# Fitting a nanobody to a STAS domain

How does a binder grip a helical surface where greasy side chains lie right beside charged ones? Covering the nonpolar parts releases water, but covering a charge is costly unless something replaces the water around it. That is the problem posed by our target, a STAS domain-containing protein from Nitrospirota.

Here is the target: MLKITTETDPGRTRITLEGKLAGPWVNELARCWQAAAAQSPNSVQVNLASVTFIDEEGKALLMEMYRSGVELVANGCMNRCVIEKIIASVEERKR

And here is the starting nanobody: EVQLVESGGGLVQPGGSLRLSCAASGYTSSIVLMGWYRQAPGKGREFVAAIFSSGLTNYADSVKGRFTISRDNSKNTVYLQMNSLRAEDTAVYYCAAIREGGATVSYWGQGTQVTVSS

Modelled complex:
Amino acid sequence: MLKITTETDPGRTRITLEGKLAGPWVNELARCWQAAAAQSPNSVQVNLASVTFIDEEGKALLMEMYRSGVELVANGCMNRCVIEKIIASVEERKR
Amino acid sequence: EVQLVESGGGLVQPGGSLRLSCAASGYTSSIVLMGWYRQAPGKGREFVAAIFSSGLTNYADSVKGRFTISRDNSKNTVYLQMNSLRAEDTAVYYCAAIREGGATVSYWGQGTQVTVSS
């Protein structure tokens, strides 16, 4: 179960996730981002602070979002470690 | 810069099919996602389908099972195969692209009209 909350400010969209980013909810996050991307904000942020689990498809989506320029934020060691691994993977793939 | 050119729109009967094409030109190596949005008269622009450079795809619920997005990497061209068309699919369809680091749509096409009418 994942709760997705979208807040749009001038120049910024913030997507807050609560629960498990897994299974069908991965596609739901992708759709939410795609909808926000059309609204022409200056930036998009995904807040993972209340996420308790991320499956492999969720990690792959977050990697693609980060590569696209989406900011990823979290509290706590576990989710920050996931974000740091995503950032490292994207930086190594740049050619 | 990147330019996006759509083609393939037209008038079709309910239940029919159309295939849209979007050709990207210019500095296309920076594009990480291409997709389609549509706008019906009097409504906002809505997401239809997208394909990442990795090959990952996603679809709006309203078109899932009927529309298929695909990409020809050698031509920097994205296709939208639209089957089982309905009157509510009538809209201007826009190609869109997100560049690496942009986070939002960086480039829009001019749009191609799709009309589903008996």

Residues are numbered sequentially along each chain, not by an antibody scheme. Every structure and binding effect we discuss is computed, and none is measured at the bench.

At the outset, the nanobody's CDR1 and CDR2 loops face target helices carrying W33, Q34, E64 and R67. CDR3 runs past target S68 toward A37 and P41, while framework aromatics lean on target R31, Q34 and A38. Each round makes substitutions in the template, meaning the best design so far.

## 1. I98S and A103S

We begin with I98S and A103S, which are predicted to impair binding severely. In the template, binder I98 rests against target W33, and binder A103 nestles among target V44, G69 and V70. The variant has no reliable placement. Plausibly, serines suit these nonpolar contacts poorly, though we cannot tell which matters more. The template stands.

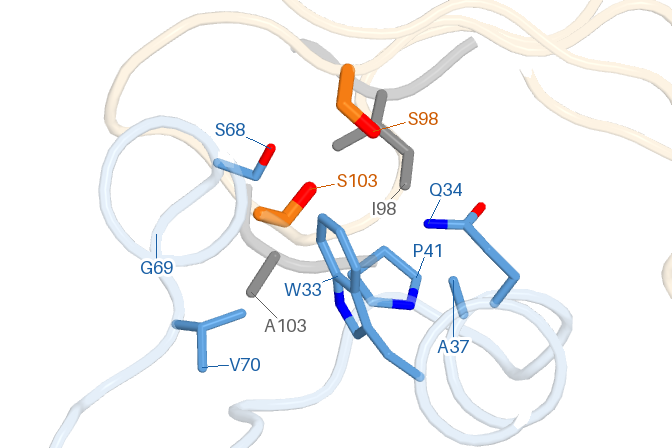
A103S and I98S near target W33, S68 and V70, with old side chains gray, new ones orange and target residues blue. Throughout, dashed lines are the polar contacts of just the one model drawn; the discussion ignores those that don't recur across predictions.

## 2. L33F and A50I

With L33F and A50I, predicted affinity falls steeply. Binder L33 normally lies against target W33 and Q34, and binder A50 just grazes that same Q34. Both substitutions add bulk, so crowding is a reasonable guess, but there is no trustworthy complex to inspect. We keep neither.

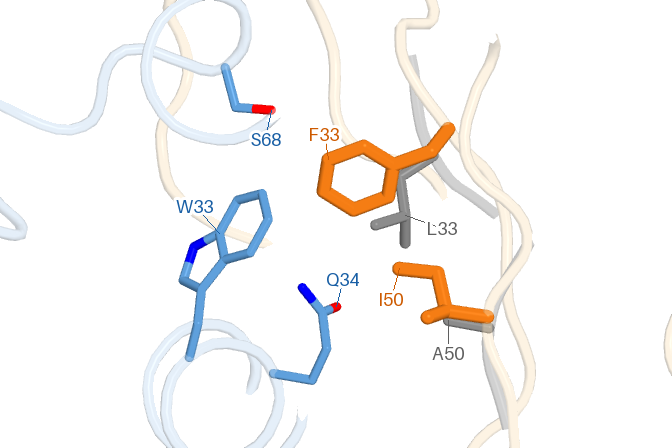
L33F and A50I beside target W33, Q34 and S68.

## 3. N58F and G102S

The design carrying N58F and G102S ranks higher and becomes the template. Where binder N58 meets only target A30, phenylalanine also covers V26, N27 and L61. Binder S102 keeps the backbone hydrogen bond to target S68, although neighbouring G101 loses its bond to target R67. Broader nonpolar burial is the likely benefit, but this round does not separate the substitutions.

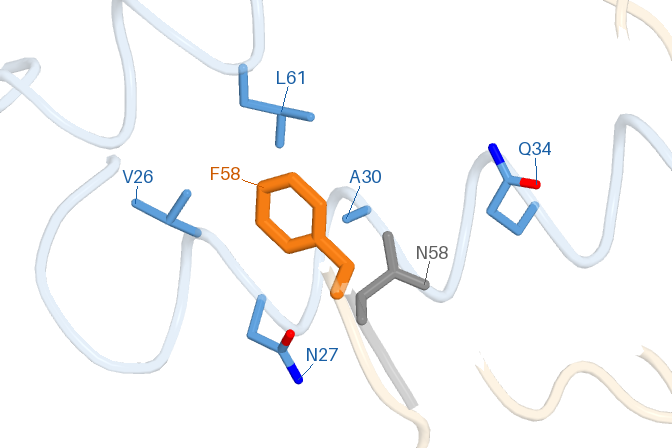
N58F with target V26, N27, A30 and L61.

## 4. T104G

T104G leaves predicted affinity essentially unchanged. Threonine sits against target S40 and P41, whereas glycine only brushes A37 and P41, and binder A103 slips away from target V70. Apparently this side chain contributes little on balance. The template retains T104.

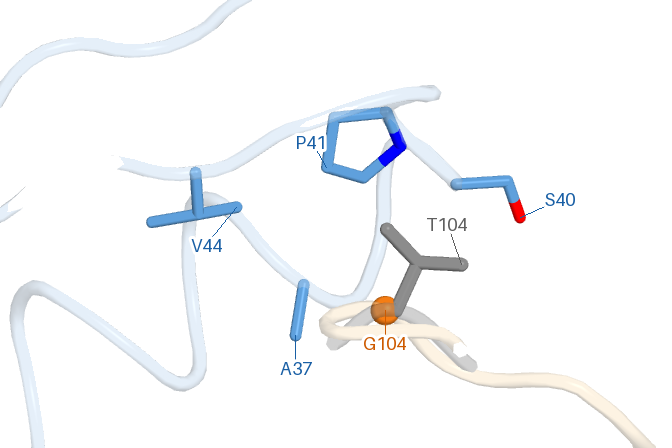
T104G next to target A37, S40 and P41.

## 5. L33Q and S54F

Together, L33Q and S54F are predicted to strengthen binding, and both go forward. Binder Q33 trades leucine's nonpolar contacts for a hydrogen bond to target Q34. Binder S54 offers just a hydrogen bond to target E64; F54 bonds to it through the backbone and spreads across target M63, E64, R67, V90 and R93. Binder E100 also gains a salt bridge to target R67, while binder Y37 loses its bond to target Q34.

Notice that charged side chains have hydrocarbon stems on which a ring can lie. That may explain the gain, though either substitution could contribute.

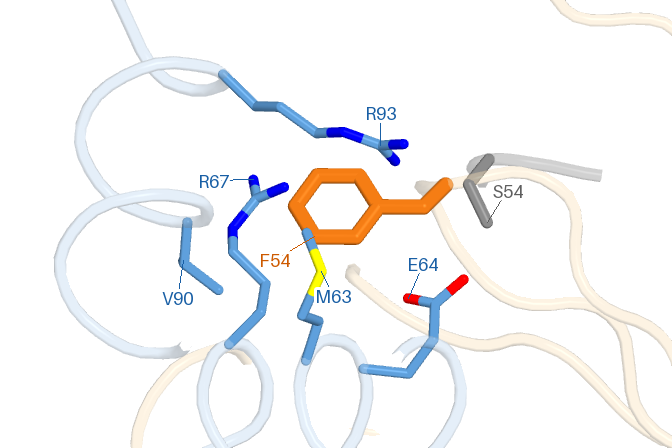
S54F among target M63, E64, R67, V90 and R93.

## 6. A103I and V105I

Next come A103I and V105I, and the variant ranks far lower. Binder I103 reaches toward target P41, N42 and S43, giving up contact with V70 and the backbone hydrogen bond to W33. Binder I105 loses the backbone bond to target A37. Extra bulk seems to lever CDR3 out of position, and we leave the template alone.

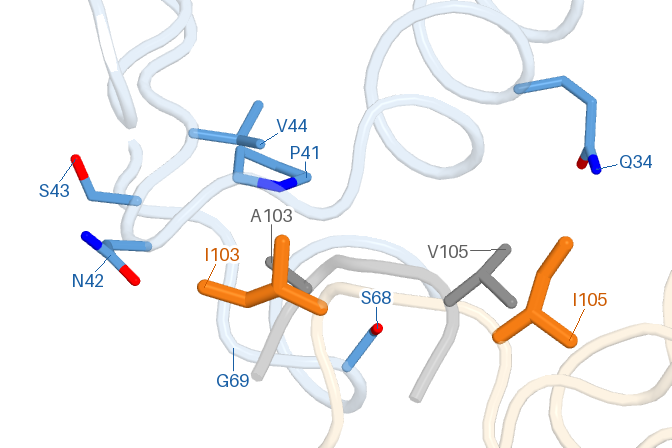
A103I and V105I near target P41, N42, S43 and V44.

## 7. S53L and V105I

Pairing S53L with V105I underperforms in silico, so neither is adopted. Leucine touches target R67 but cannot supply serine's hydrogen bond, and adjacent binder F54 loses its hold on target M63 and E64. Binder I105 keeps the backbone bond to target A37, which suggests the trouble lies in CDR2.

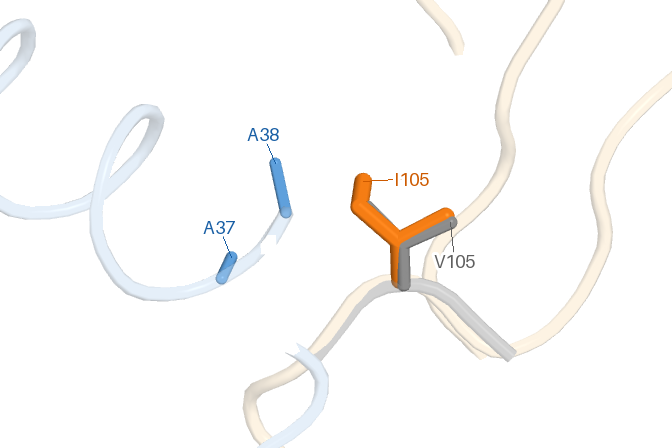
V105I beside target A37 and A38.

## 8. S53A and V105I

With S53A and V105I, predicted affinity rises, giving us a new template. Binder A53 gives up the hydrogen bond to target R67, but its backbone bonds to target E64, and binder I105 stays anchored to target A37.

This variant differs from the previous one only at position 53, so alanine is favored over leucine there, probably because it lets CDR2 sit close. The contribution of V105I remains unknown, but its acceptance here points toward A103I as the difficulty in round 6.

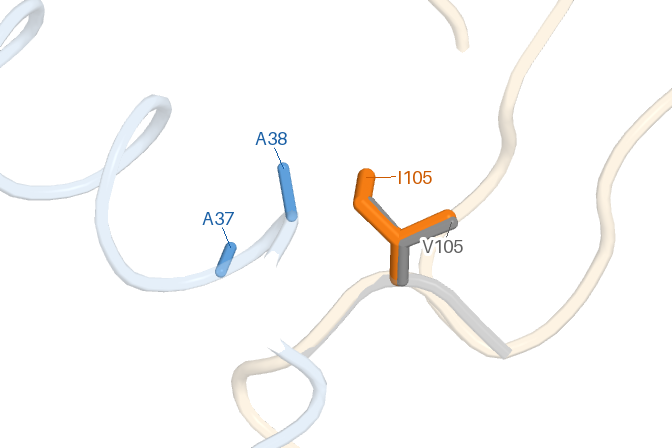
V105I with target A37 and A38.

## 9. F52E and L56I

F52E and L56I are predicted to weaken binding drastically, and both are discarded. In the template, binder F52 contacts target W33, Q34 and E64, while binder L56 lies along target A60, L61 and E64. The variant finds no dependable fit. Replacing a ring with a negative charge beside target E64 is the natural suspect, although isoleucine's branching may also matter.

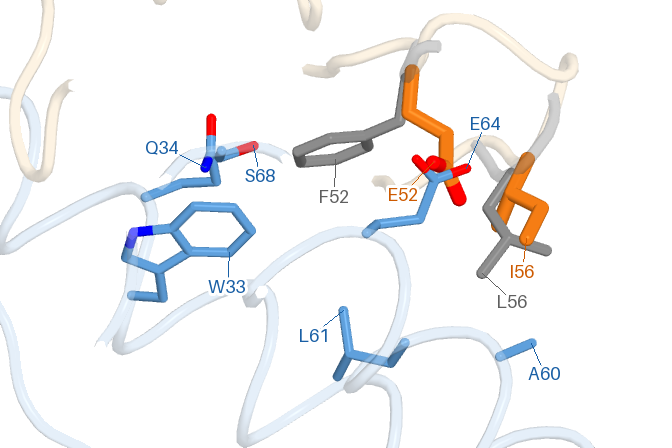
F52E and L56I, with the variant laid onto the earlier design's pose, near target W33, Q34, L61 and E64.

## 10. F54N and G101S

Predicted affinity drops sharply with F54N and G101S. Binder N54 hydrogen-bonds to target E64 but abandons M63, R67, V90 and R93, and binder G55 loses its backbone bond to that glutamate. Binder S101 adds a backbone bond to target R67. The new polar contacts apparently cannot repay the loss of the ring, and the template is unchanged.

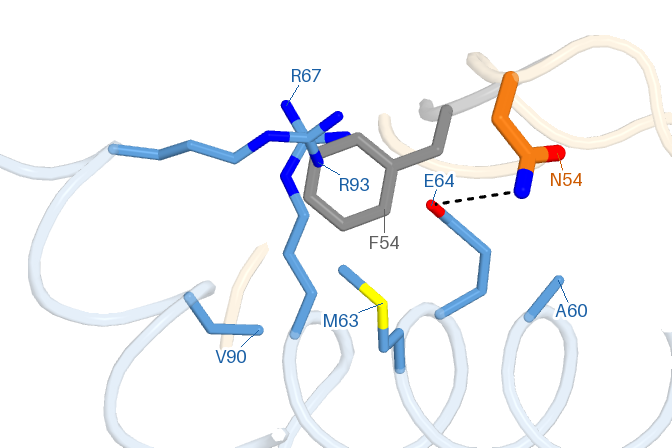
F54N among target M63, E64, R67, V90 and R93.

## 11. G55N and I98L

The combination of G55N and I98L ranks much lower and is set aside. Binder G55 bonds through its backbone to target E64; asparagine makes no lasting contact, and binder F54 loses its own bond to that glutamate. Meanwhile, binder residue 98 shifts from target W33 to S68. The CDR2 turn may need glycine's flexibility, but the lost tryptophan contact is another candidate.

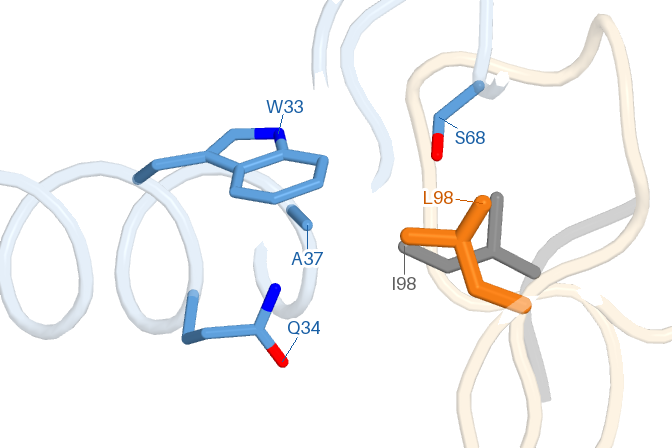
I98L near target W33, Q34, A37 and S68.

## 12. G101R and A103Y

G101R with A103Y underperforms badly in silico. In the template, both binder positions form backbone hydrogen bonds to target S68, bringing the chains close together. Large side chains probably obstruct that approach, though the variant's placement is too uncertain to show it. Neither goes forward.

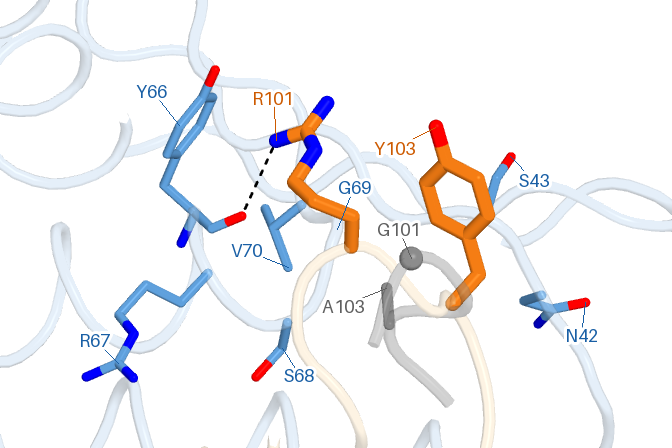
A103Y and G101R near target R67, S68, G69 and V70.

## 13. L56S

On its own, L56S is predicted to improve binding, and it joins the template. Leucine's contacts with target A60 and L61 disappear, but serine keeps the backbone hydrogen bond to target E64 and adds another through its hydroxyl. Here, satisfying the carboxylate seems worth more than covering nonpolar surface.

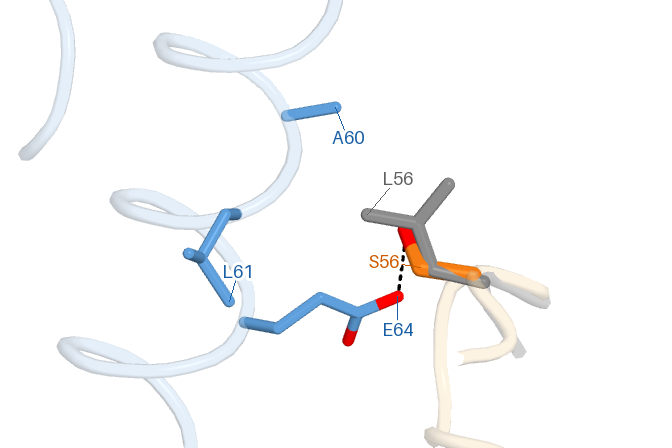
L56S beside target A60, L61 and E64.

## 14. Q33L and F54S

Q33L and F54S restore the starting residues, and the design ranks far below the template, which we keep. Binder L33 touches target W33 instead of bonding to Q34. Binder S54 bonds to target E64, but the ring's broad contact vanishes, as do the backbone bonds from binder G55 and S56 to that glutamate. This supports round 5, again without separating the pair.

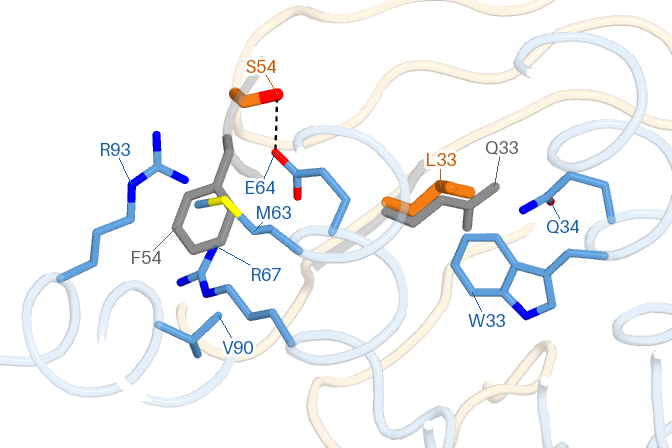
F54S and Q33L with target W33, Q34, E64 and R67.

## 15. R99K and A103E

R99K and A103E are predicted to impair binding greatly, so the template holds. Binder R99 only skims target S68, and lysine preserves its charge. A103E, however, puts a carboxylate where a methyl group meets target V44 and V70. That looks the likelier cause, although no credible complex emerges to confirm it.

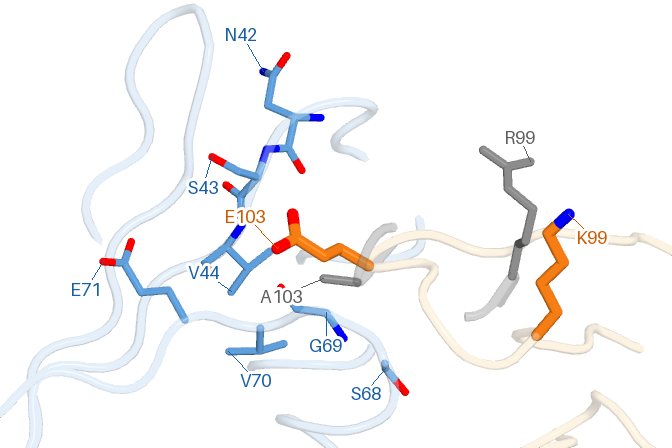
A103E and R99K near target V44, S68, G69 and V70.

## 16. F58V

F58V ranks about level with the template, and F58 stays. Valine retains contact with target A30 but loses N27 and L61, while binder Y59 gains a backbone hydrogen bond to target R31. Perhaps these changes cancel. The ring appears dispensable here, which cautions us against crediting it for all of round 3.

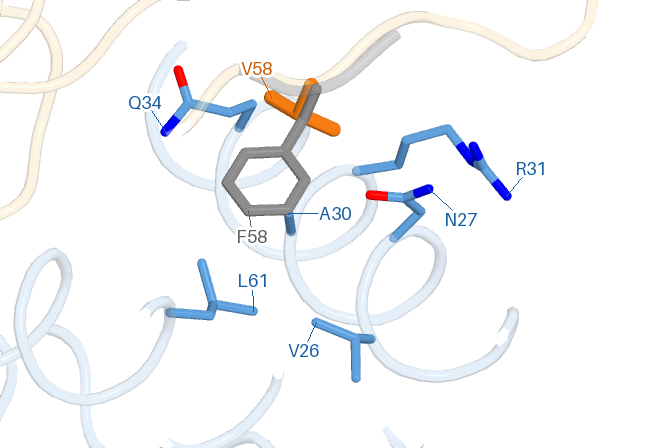
F58V with target N27, A30, R31 and L61.

## What this target wants

The best design is the template from round 13: EVQLVESGGGLVQPGGSLRLSCAASGYTSSIVQMGWYRQAPGKGREFVAAIFAFGSTFYADSVKGRFTISRDNSKNTVYLQMNSLRAEDTAVYYCAAIREGSATISYWGQGTQVTVSS

It carries L33Q, S53A, S54F, L56S, N58F, G102S and V105I, ranks far above the starting nanobody, and has a confidently predicted interface.

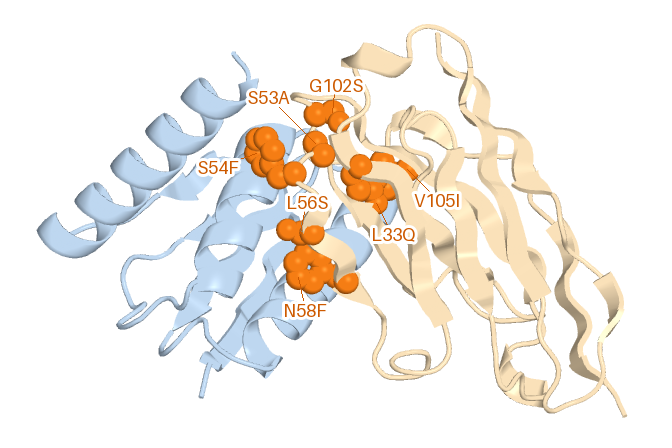
The whole final complex, with the target pale blue, the binder pale orange and side chains that differ from the start as orange spheres.

So how should a binder handle this mixed surface? The predictions favor a CDR2 that surrounds target E64 with hydrogen bonds while covering nearby hydrocarbon. That means small residues at binder positions 53, 55 and 56, with a hydroxyl at 56, alongside F52 against target W33 and F54 over the patch from target M63, R67, V90 and R93. In CDR1, glutamine at binder position 33 offers a polar partner to target Q34.

In CDR3, they favor a close backbone approach to target S68 and A37, with alanine at binder position 103 and binder I98 against target W33. There is more latitude at binder position 58, where phenylalanine and valine both serve, and at 104, where glycine can replace threonine.

What the predictions discourage is bulk at binder position 53, a negative charge at 52, a small polar replacement for F54, and anything larger than alanine at 103. Most of these warnings come from paired substitutions, so they remain inferences about the individual positions.